# An antibody at the surface of the RimM barrel

Let's begin with a tryptophan. It sits in a loop near the end of our target, the PRC barrel domain of ribosome maturation factor RimM from Blochmanniella floridana, beside a strand bearing a leucine and a proline. Facing it is an antibody Fv.

Here is the target: KDEYYWKDIIGCKIMTINGKCLGRVISIIDTKAHDILVVRSEEYGFTKYVDCLIPFILKKIIKDVDLIKNIVVVDWEIYK

And here is the starting design: VH: QVQLVQSGAEVKKPGASVKVSCKAFGYTFTDYLTHWVRQAPGQGLEWVGWIYVEFDIANYAQKFQGRVTMTRDTSISTAYMELSRLRSDDTAVYYCARSTFYRLPFDIWGQGTMVTVSS VL: DIQMTQSPSSVSASVGDRVTIACRASESIINQLNWYQQRPGKAPQLLIYAADDLESGVPSRFSGSGSGTDFTLTINSLQPEDFATYYCQQGPPASITFGGGTKLEIK

The two are predicted to dock like this:
């Protein structure tokens, strides 16, 4: 829904507005309200993973979507 | 201290609905997911769904789609689960539990609410 | 959906024994597996998260290991309070699945 196909978002790198990489989108949870990005940390390596749930809310949380570079910029704090 | 306190036991007839509450204490309610998990007598644990409290976004196990609604009231730090069109096999203890957004273990559980569905 | 198979379904043991409980996922979950203890009549309590990380306040006689599809929970030197049912749980955010449980009984 609407401006973006989920096939184009899966695999994108998630960067915070402060330049920190949170990882890559590995899947999307489809809900009635807003879809949720499942973001897996790249820094976790091969032995452990950390996944986080980032709501796909344009303007509020999702600040930019660059499908040429495969980057999504988010206003998000991990580890609250 | 951190805890979840649930509403009391319910007895319902088939076809009715039940709404269970879960009040959070000692932590910032909007910083966590709240999950619902049920356990039929003598059986294992079954995940029902979660609510992303801050954004009021719910995600349900497929088995419960169309019969369950999860809501919350952030002014009183309370989550709710409503299950409709009850059947006898919905008889279970219903637990709420919290998780963070990034690891998803259920680190705090409510005491459970027994829901009995009988004719 | 990922299926979680626990074995054994029950085990009898004595205080002081070492017990190992297994959990197998139908596909790789890497390290995203949690263990819970449920005493009779009580809510479950988290023991171990991320396969091998001990939750705060859990005695060191509990340990977890494994990655991929095969995981174990080990209890060294059982205590009377350890007689309970143990559940594994895989934690992908979209679909959450528990194992069938392992009941640990006094011999």
């Amino acid at each position: 829904k609407d401006e973006y196909y989920w096939k184009d978002i899966i695999g994108c790198k998630i960067m915070t507005i402060n330049g920190k990489c949170l990882g890559r989108v590995i899947s999307i949870i489809d809900t009635k309200a807003h879809d949720i990005l499942v973001v897996r940390s790249e820094e976790y390596g091969f032995t452990k993973y950390v996944d986080c749930l980032i709501p796909f809310i344009l303007k509020k949380i999702i600040k930019d979507v660059d499908l040429i570079k495969n980057i999504v910029v988010v206003d998000w704090e991990i580890y609250k | 201290q951190v805890q979840l306190v649930q509403s009391g036991a319910e007895v319902k007839k088939p076809g009715a609905s039940v709404k269970v509450s879960c009040k959070a204490f000692g932590y910032t309610f909007t910083d966590y997911l709240t999950h619902w998990v049920r356990q039929a007598p003598g059986q294992g644990l079954e995940w029902v769904g979660w609510i992303y409290v801050e954004f009021d976004i719910a995600n349900y196990a497929q088995k419960f789609q169309g019969r369950v609604t999860m809501t919350r009231d952030t002014s009183i730090s309370t989550a709710y689960m409503e299950l409709s069109r009850l059947r006898s096999d919905d008889t279970a203890v219903y637990y709420c539990a919290r998780s963070t957004f990034y690891r998803l273990p259920f680190d705090i559980w409510g005491q459970g609410t027994m829901v009995t569905v009988s004719s | 959906d990922i299926q979680m198979t626990q074995s054994p379904s029950s085990v009898s043991a004595s205080v002081g024994d070492r017990v190992t409980i297994a959990c197998r996922a139908s596909e790789s979950i890497i390290n995203q597996l949690n263990w819970y203890q449920q005493r009779p009549g009580k809510a479950p309590q988290l023991l171990i998260y991320a396969a091998d990380d001990l939750e705060s306040g859990v005695p060191s006689r509990f340990s977890g290991s494994g990655s991929g599809t095969d995981f174990t929970l080990t209890i060294n030197s059982l205590q009377p309070e350890d007689f309970a049912t143990y559940y594994c749980q895989q934690g992908p955010p979209a679909s959450i699945t528990f194992g069938g449980g392992t009941k640990l009984e006094i011999k």

Nothing here comes from an experiment: structures and binding effects alike are computed. Antibody residues carry H: or L: for the heavy or light chain, while target residues, like our Trp76, have no prefix. Numbering is sequential along each chain. Every trial modifies the best design so far, the current lead.

## Around the Leu53 strand

Our first trial puts leucine in place of H:Phe101 in CDR-H3, and glycine in place of L:Pro93 in CDR-L3. The phenylalanine hydrogen-bonds to Leu53, backbone to backbone, and the proline rests against Val38 and Leu53. The predicted effect on binding is neutral. Leucine keeps the bond and reaches Trp76, while glycine gives up the proline's packing, so gain and loss may cancel. We keep the starting design.

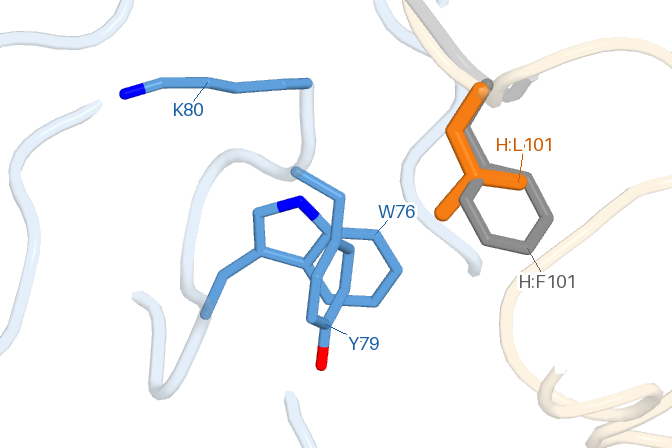
Leucine in place of H:Phe101 near Trp76, Tyr79 and Lys80, with the old side chain gray, the new one orange and target residues blue. Dashes in these pictures mark polar contacts in a single prediction; the discussion ignores those that don't recur across predictions.

Next we again try leucine in place of H:Phe101, now with glycine in place of L:Gln32, a CDR-L1 residue that grazes Arg40, Tyr49 and Asp51. Here's my read on the prediction: probably no real difference, so the lead stands. The backbone bond survives, plausibly because it needs no particular side chain, and the glutamine has little contact to lose.

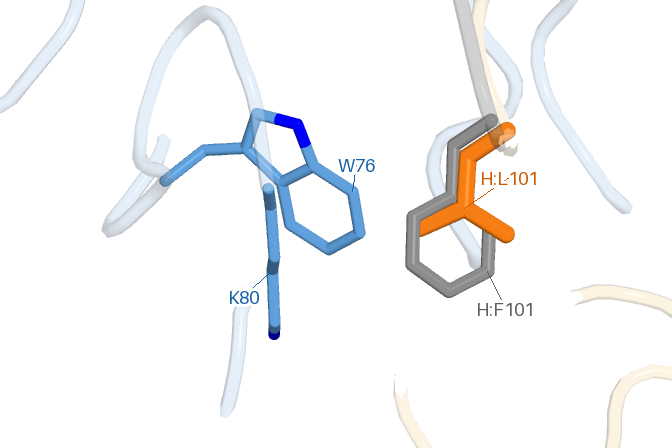
Leucine in place of H:Phe101, with Trp76 and Lys80.

## The rim near Lys80

Now take asparagine in place of H:Asp31 in CDR-H1, and alanine in place of H:Pro105 in CDR-H3. The aspartate only brushes Lys80, and the proline has no lasting contact. In this variant, predicted recognition of the target is greatly improved, and it becomes the current lead. The contacts don't explain why: asparagine still just brushes Lys80, and alanine finds no partner. Removing proline's backbone constraint might let the loop settle differently, but we can't separate the two substitutions.

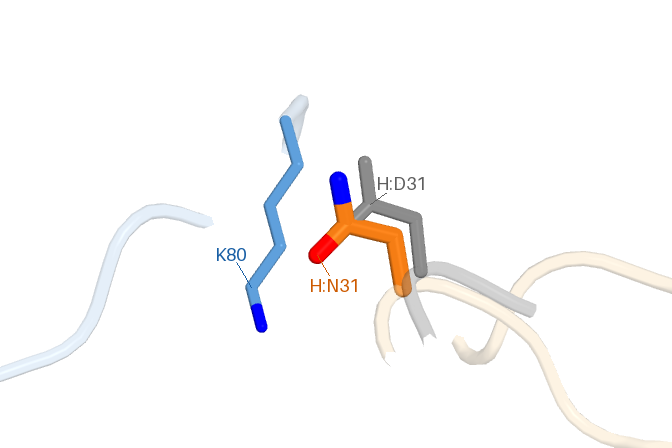
Asparagine in place of H:Asp31, beside Lys80.

In CDR-H2, we try asparagine in place of H:Glu54, which forms a salt bridge with Lys80, and glycine in place of H:Asn59, which skims Ile29. What follows for predicted binding is severe impairment. The variant can't be placed reliably on the target, so there are no contacts to read. Losing the charge pair could be responsible, as could glycine's flexibility.

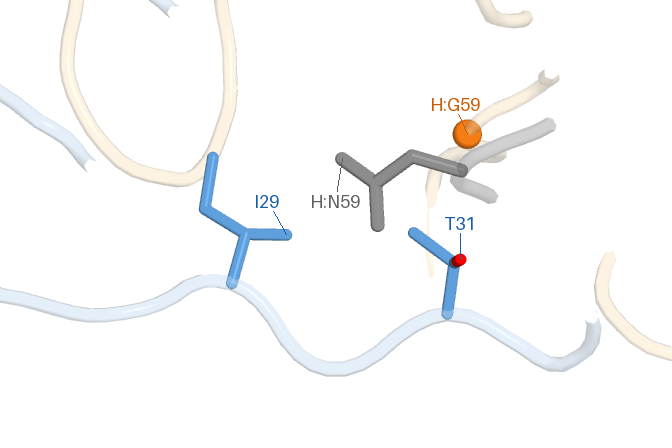
Glycine in place of H:Asn59, with Ile29 and Thr31.

## The patch around Pro55 and Trp76

This trial puts alanine in place of H:Tyr52 and tyrosine in place of H:Phe101. H:Tyr52, in CDR-H2, covers Ile36, Leu53, Pro55 and Trp76 and hydrogen-bonds to the Leu53 backbone. H:Phe101, besides its backbone bond, by now touches Cys52, Trp76, Ile78 and Lys80. According to the prediction, the pair makes the binder better at holding the target, and we carry both forward.

Look at how the roles shift. Alanine makes no stable contact, while H:Tyr101 keeps its backbone bond and lies against Leu53, Pro55 and Trp76. My inference is that removing one ring makes room for another, arriving from a different loop.

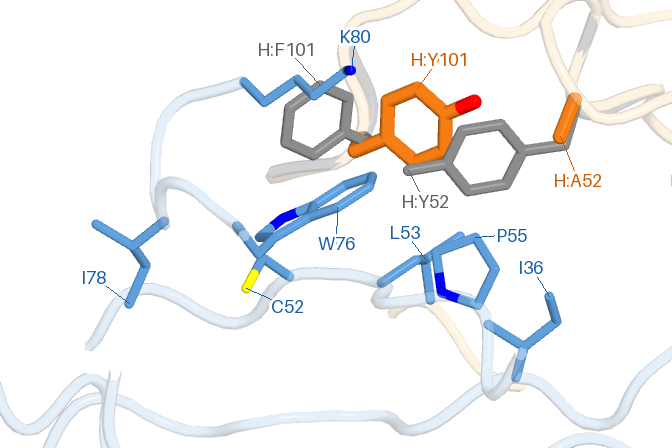
Tyrosine in place of H:Phe101 and alanine in place of H:Tyr52, around Ile36, Leu53, Pro55 and Trp76.

Now consider leucine in place of H:Phe55, with phenylalanine in place of H:Tyr101, the ring we just saw on Leu53, Pro55 and Trp76. H:Phe55, in CDR-H2, nestles among Pro55, Ile57, Lys60, Ile61 and Trp76. Next to the current lead, this variant is predicted to bind far worse. Leucine falls short of Trp76, and H:Phe101 lets go of Pro55. Thinner coverage of this hydrophobic patch is a likely cause, though either substitution could dominate.

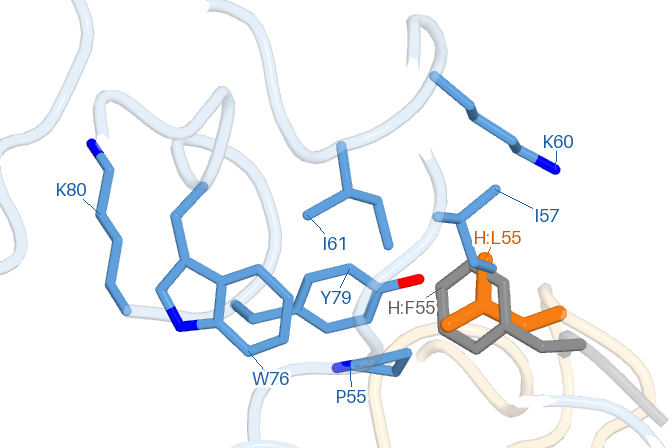
Leucine in place of H:Phe55, among Pro55, Ile57, Lys60, Ile61 and Trp76.

What about valine in place of that same H:Phe55, with leucine in place of L:Pro93, which leans on Val38? The computed effect on binding is strongly detrimental. Valine retains only Pro55 and Ile57, and leucine leaves Val38 for glancing contacts. Valine is hydrophobic but seems too short to span the patch, and the light-chain change may add to the cost.

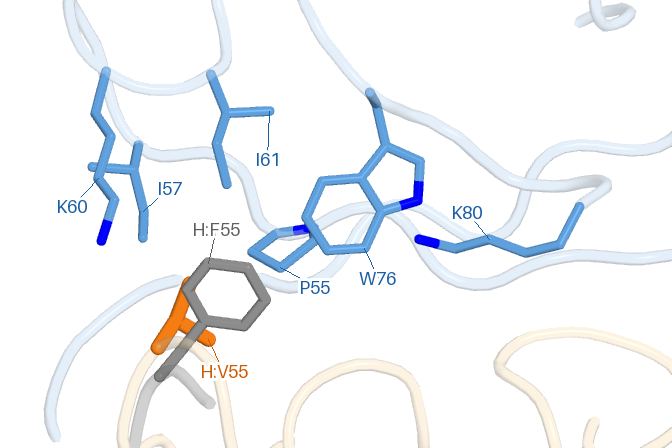
Valine in place of H:Phe55, with Pro55, Ile57, Lys60, Ile61 and Trp76.

## From Lys48 and Asp51 across to Trp76

On the light chain, we put arginine in place of L:Gln32, now against Asp51, and tryptophan in place of L:Pro93, on Val38. My read on the prediction: probably a loss in affinity. Arginine forms a salt bridge with Asp51 but also approaches the positive Arg40, while tryptophan trades Val38 for Leu53. Repulsion may offset the bridge, so check the neighbors whenever you pair charges.

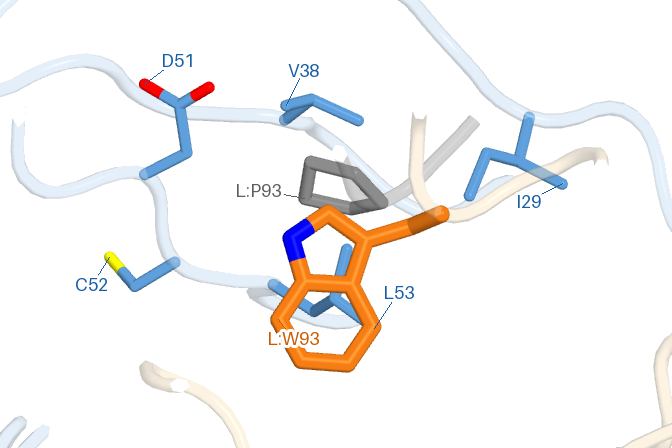
Tryptophan in place of L:Pro93, near Ile29, Val38, Asp51 and Leu53.

Next comes tyrosine in place of H:Phe55, on the Trp76 patch, and tyrosine in place of L:Asp53, a CDR-L2 residue salt-bridged to Lys48. In this variant, modelled recognition is improved, and it takes over as the current lead. H:Tyr55 keeps all the phenylalanine's partners, L:Tyr53 has no steady partner, and L:Ile30 moves from Tyr49 to Tyr44 and Val50. The Lys48 bridge appears dispensable, but the contacts offer no clear reason for the gain.

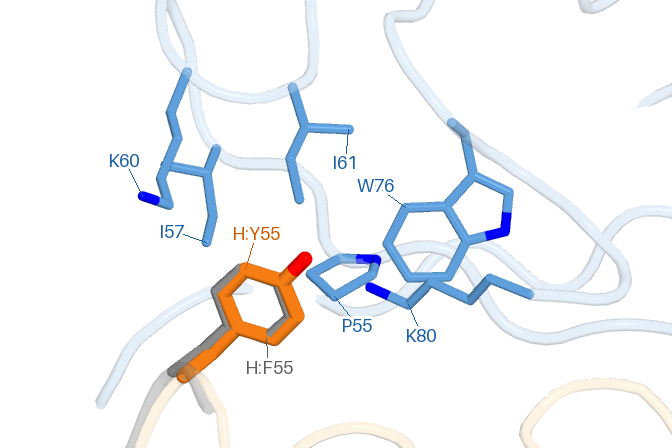
Tyrosine in place of H:Phe55, among Pro55, Ile57, Lys60, Ile61 and Trp76.

## Where CDR-H3 meets Leu53

Here we try histidine in place of H:Tyr101 and glycine in place of H:Leu104. Both old residues press on Leu53, and the tyrosine also covers Pro55 and Trp76. What follows in the model is a large impairment of binding, with no trustworthy arrangement of the complex. A smaller, more polar ring and a missing side chain probably leave too much hydrophobic surface uncovered.

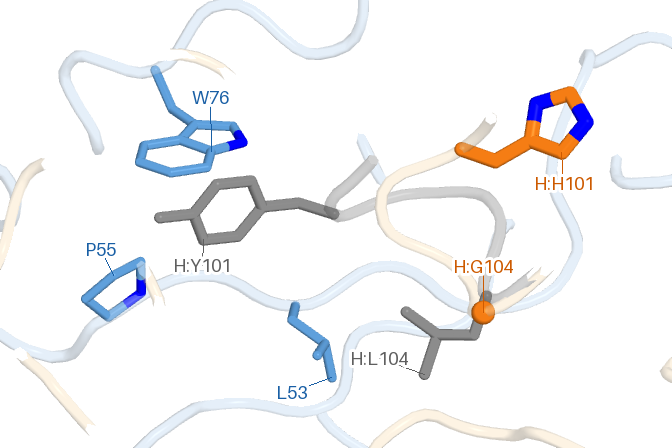
Histidine in place of H:Tyr101 and glycine in place of H:Leu104, laid onto the earlier design's pose beside Leu53, Pro55 and Trp76.

Another trial puts valine in place of that central H:Tyr101, and glutamate in place of H:Asn31, which lightly touches Lys80. According to the prediction, these make the binder much worse at holding the target. Its placement is again uncertain. I suspect that short, branched valine can't fill the ring's space, although the negative charge returning to H:31 could matter too.

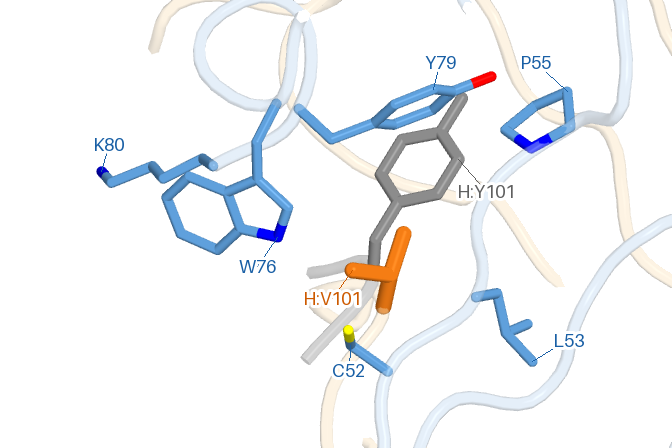
Valine in place of H:Tyr101, near Cys52, Leu53, Pro55 and Trp76.

Then we have aspartate in place of H:Tyr101, with tyrosine in place of L:Gln32, which now touches Val50 and hydrogen-bonds to Asp51. Compared with the current lead, this variant is expected to bind far worse, and no dependable structure emerges. Burying a carboxylate against nonpolar residues is usually costly, and the glutamine's hydrogen bond may be missed as well.

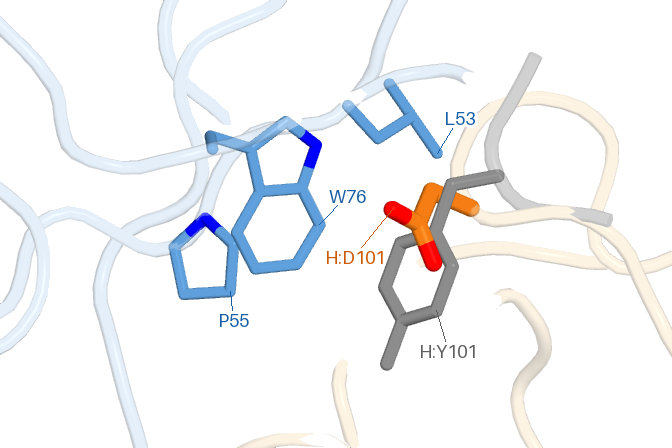
Aspartate in place of H:Tyr101, with Leu53, Pro55 and Trp76.

## The CDR-H2 and CDR-L1 flanks

Let's put arginine in place of H:Glu54, the partner of Lys80, and phenylalanine in place of H:Leu104, on Leu53. The predicted effect on binding is strongly detrimental. The salt bridge disappears, and arginine merely grazes Glu77 and Tyr79. Phenylalanine still meets Leu53, but the antibody shifts, separating H:Tyr55 from Ile57 and H:Tyr101 from Pro55. Charge reversal, added bulk or both could be the cause.

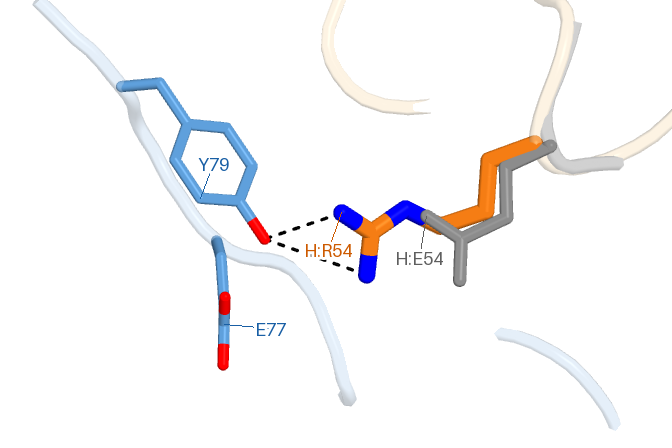
Arginine in place of H:Glu54, near Glu77 and Tyr79, with the old binder laid onto the new pose.

Now take phenylalanine in place of H:Tyr55, on the Trp76 patch, and glutamate in place of L:Ile30, which lies against Arg40, Tyr44 and Val50. I read the prediction as a probable loss in affinity. The ring keeps the same partners, while glutamate exchanges the isoleucine's packing for a salt bridge with Arg40. An exposed charge pair may be worth less than that packing, though the missing hydroxyl could also contribute.

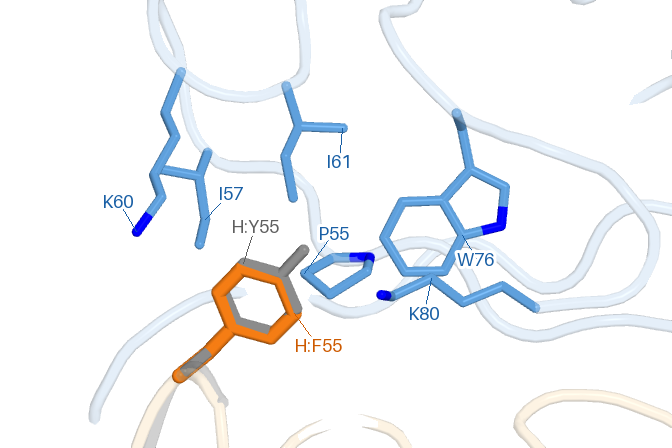
Phenylalanine in place of H:Tyr55, among Pro55, Ile57, Lys60, Ile61 and Trp76.

We turn to methionine in place of H:Ile57, which contacts Thr31, His34, Ile36 and Pro55, and tryptophan in place of L:Gln32, on Val50 and Asp51. In this variant, computed recognition is much poorer than in the current lead. Methionine swaps Thr31 for the target's Ile57. Tryptophan still hydrogen-bonds to Asp51 but loses Val50, and L:Ile30 comes away from Tyr44 and Val50. Perhaps the large ring displaces its neighbor, or flexible methionine fits less snugly.

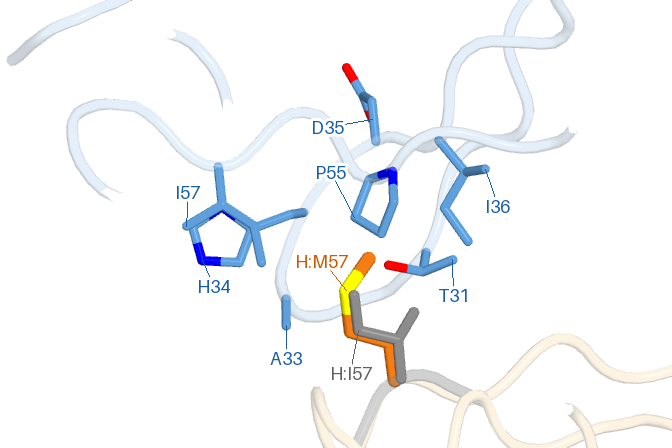
Methionine in place of H:Ile57, with the target's Thr31, His34, Ile36, Pro55 and Ile57.

Within CDR-L1, we try tyrosine in place of L:Ile30 and phenylalanine in place of L:Gln32, residues that together cover Arg40, Tyr44, Val50 and Asp51. What follows for predicted binding is impairment. Both rings reach Tyr49, and the tyrosine hydrogen-bonds to Arg40, but the Tyr44 contact and the hydrogen bond to Asp51 are gone. Setting a nonpolar ring against that aspartate may cost more than the new contacts repay.

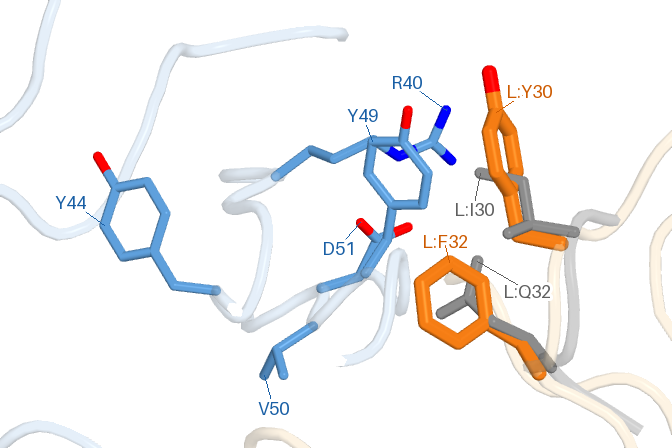
Phenylalanine in place of L:Gln32 and tyrosine in place of L:Ile30, with Arg40, Tyr44, Tyr49, Val50 and Asp51.

## The whole interface

The best design overall is this one: VH: QVQLVQSGAEVKKPGASVKVSCKAFGYTFTNYLTHWVRQAPGQGLEWVGWIAVEYDIANYAQKFQGRVTMTRDTSISTAYMELSRLRSDDTAVYYCARSTYYRLAFDIWGQGTMVTVSS VL: DIQMTQSPSSVSASVGDRVTIACRASESIINQLNWYQQRPGKAPQLLIYAADYLESGVPSRFSGSGSGTDFTLTINSLQPEDFATYYCQQGPPASITFGGGTKLEIK

It carries H:Asn31, H:Ala52, H:Tyr55, H:Tyr101, H:Ala105 and L:Tyr53. Its interface is modelled with confidence, and it is predicted to bind far better than the start.

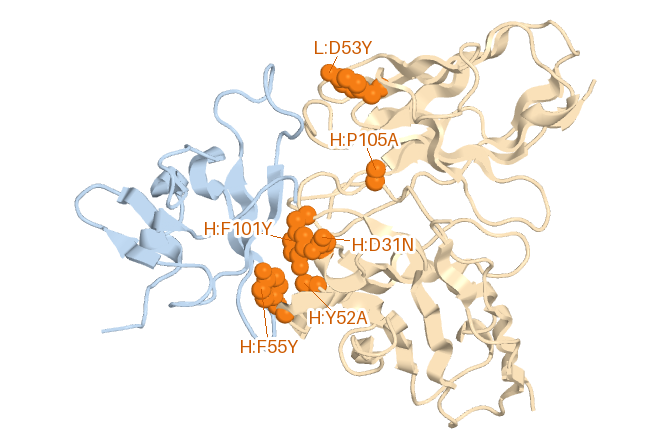
The final complex, with the target pale blue, the binder pale orange and side chains that differ from the start as orange spheres.

So what does this target want? Remembering that our substitutions come in pairs, the predictions favor aromatic cover over Leu53, Pro55 and Trp76: tyrosines at H:55 and H:101, a small residue at H:52, and a backbone hydrogen bond from H:101 to Leu53. Around that center, they favor keeping the hydrophobic H:Trp50, H:Ile57, H:Leu104, L:Ile30 and L:Pro93, with glutamate at H:54 for Lys80 and glutamine at L:32 for Asp51. They also favor H:Asn31 together with H:Ala105, despite their scant contact.

They disfavor designs that shrink the rings at H:55 or H:101 once H:52 is small, remove the negative charge facing Lys80, or put arginine or a bulky ring at L:32. And in these models, a new salt bridge at the rim is no guarantee of a gain, particularly when packing is given up along the way.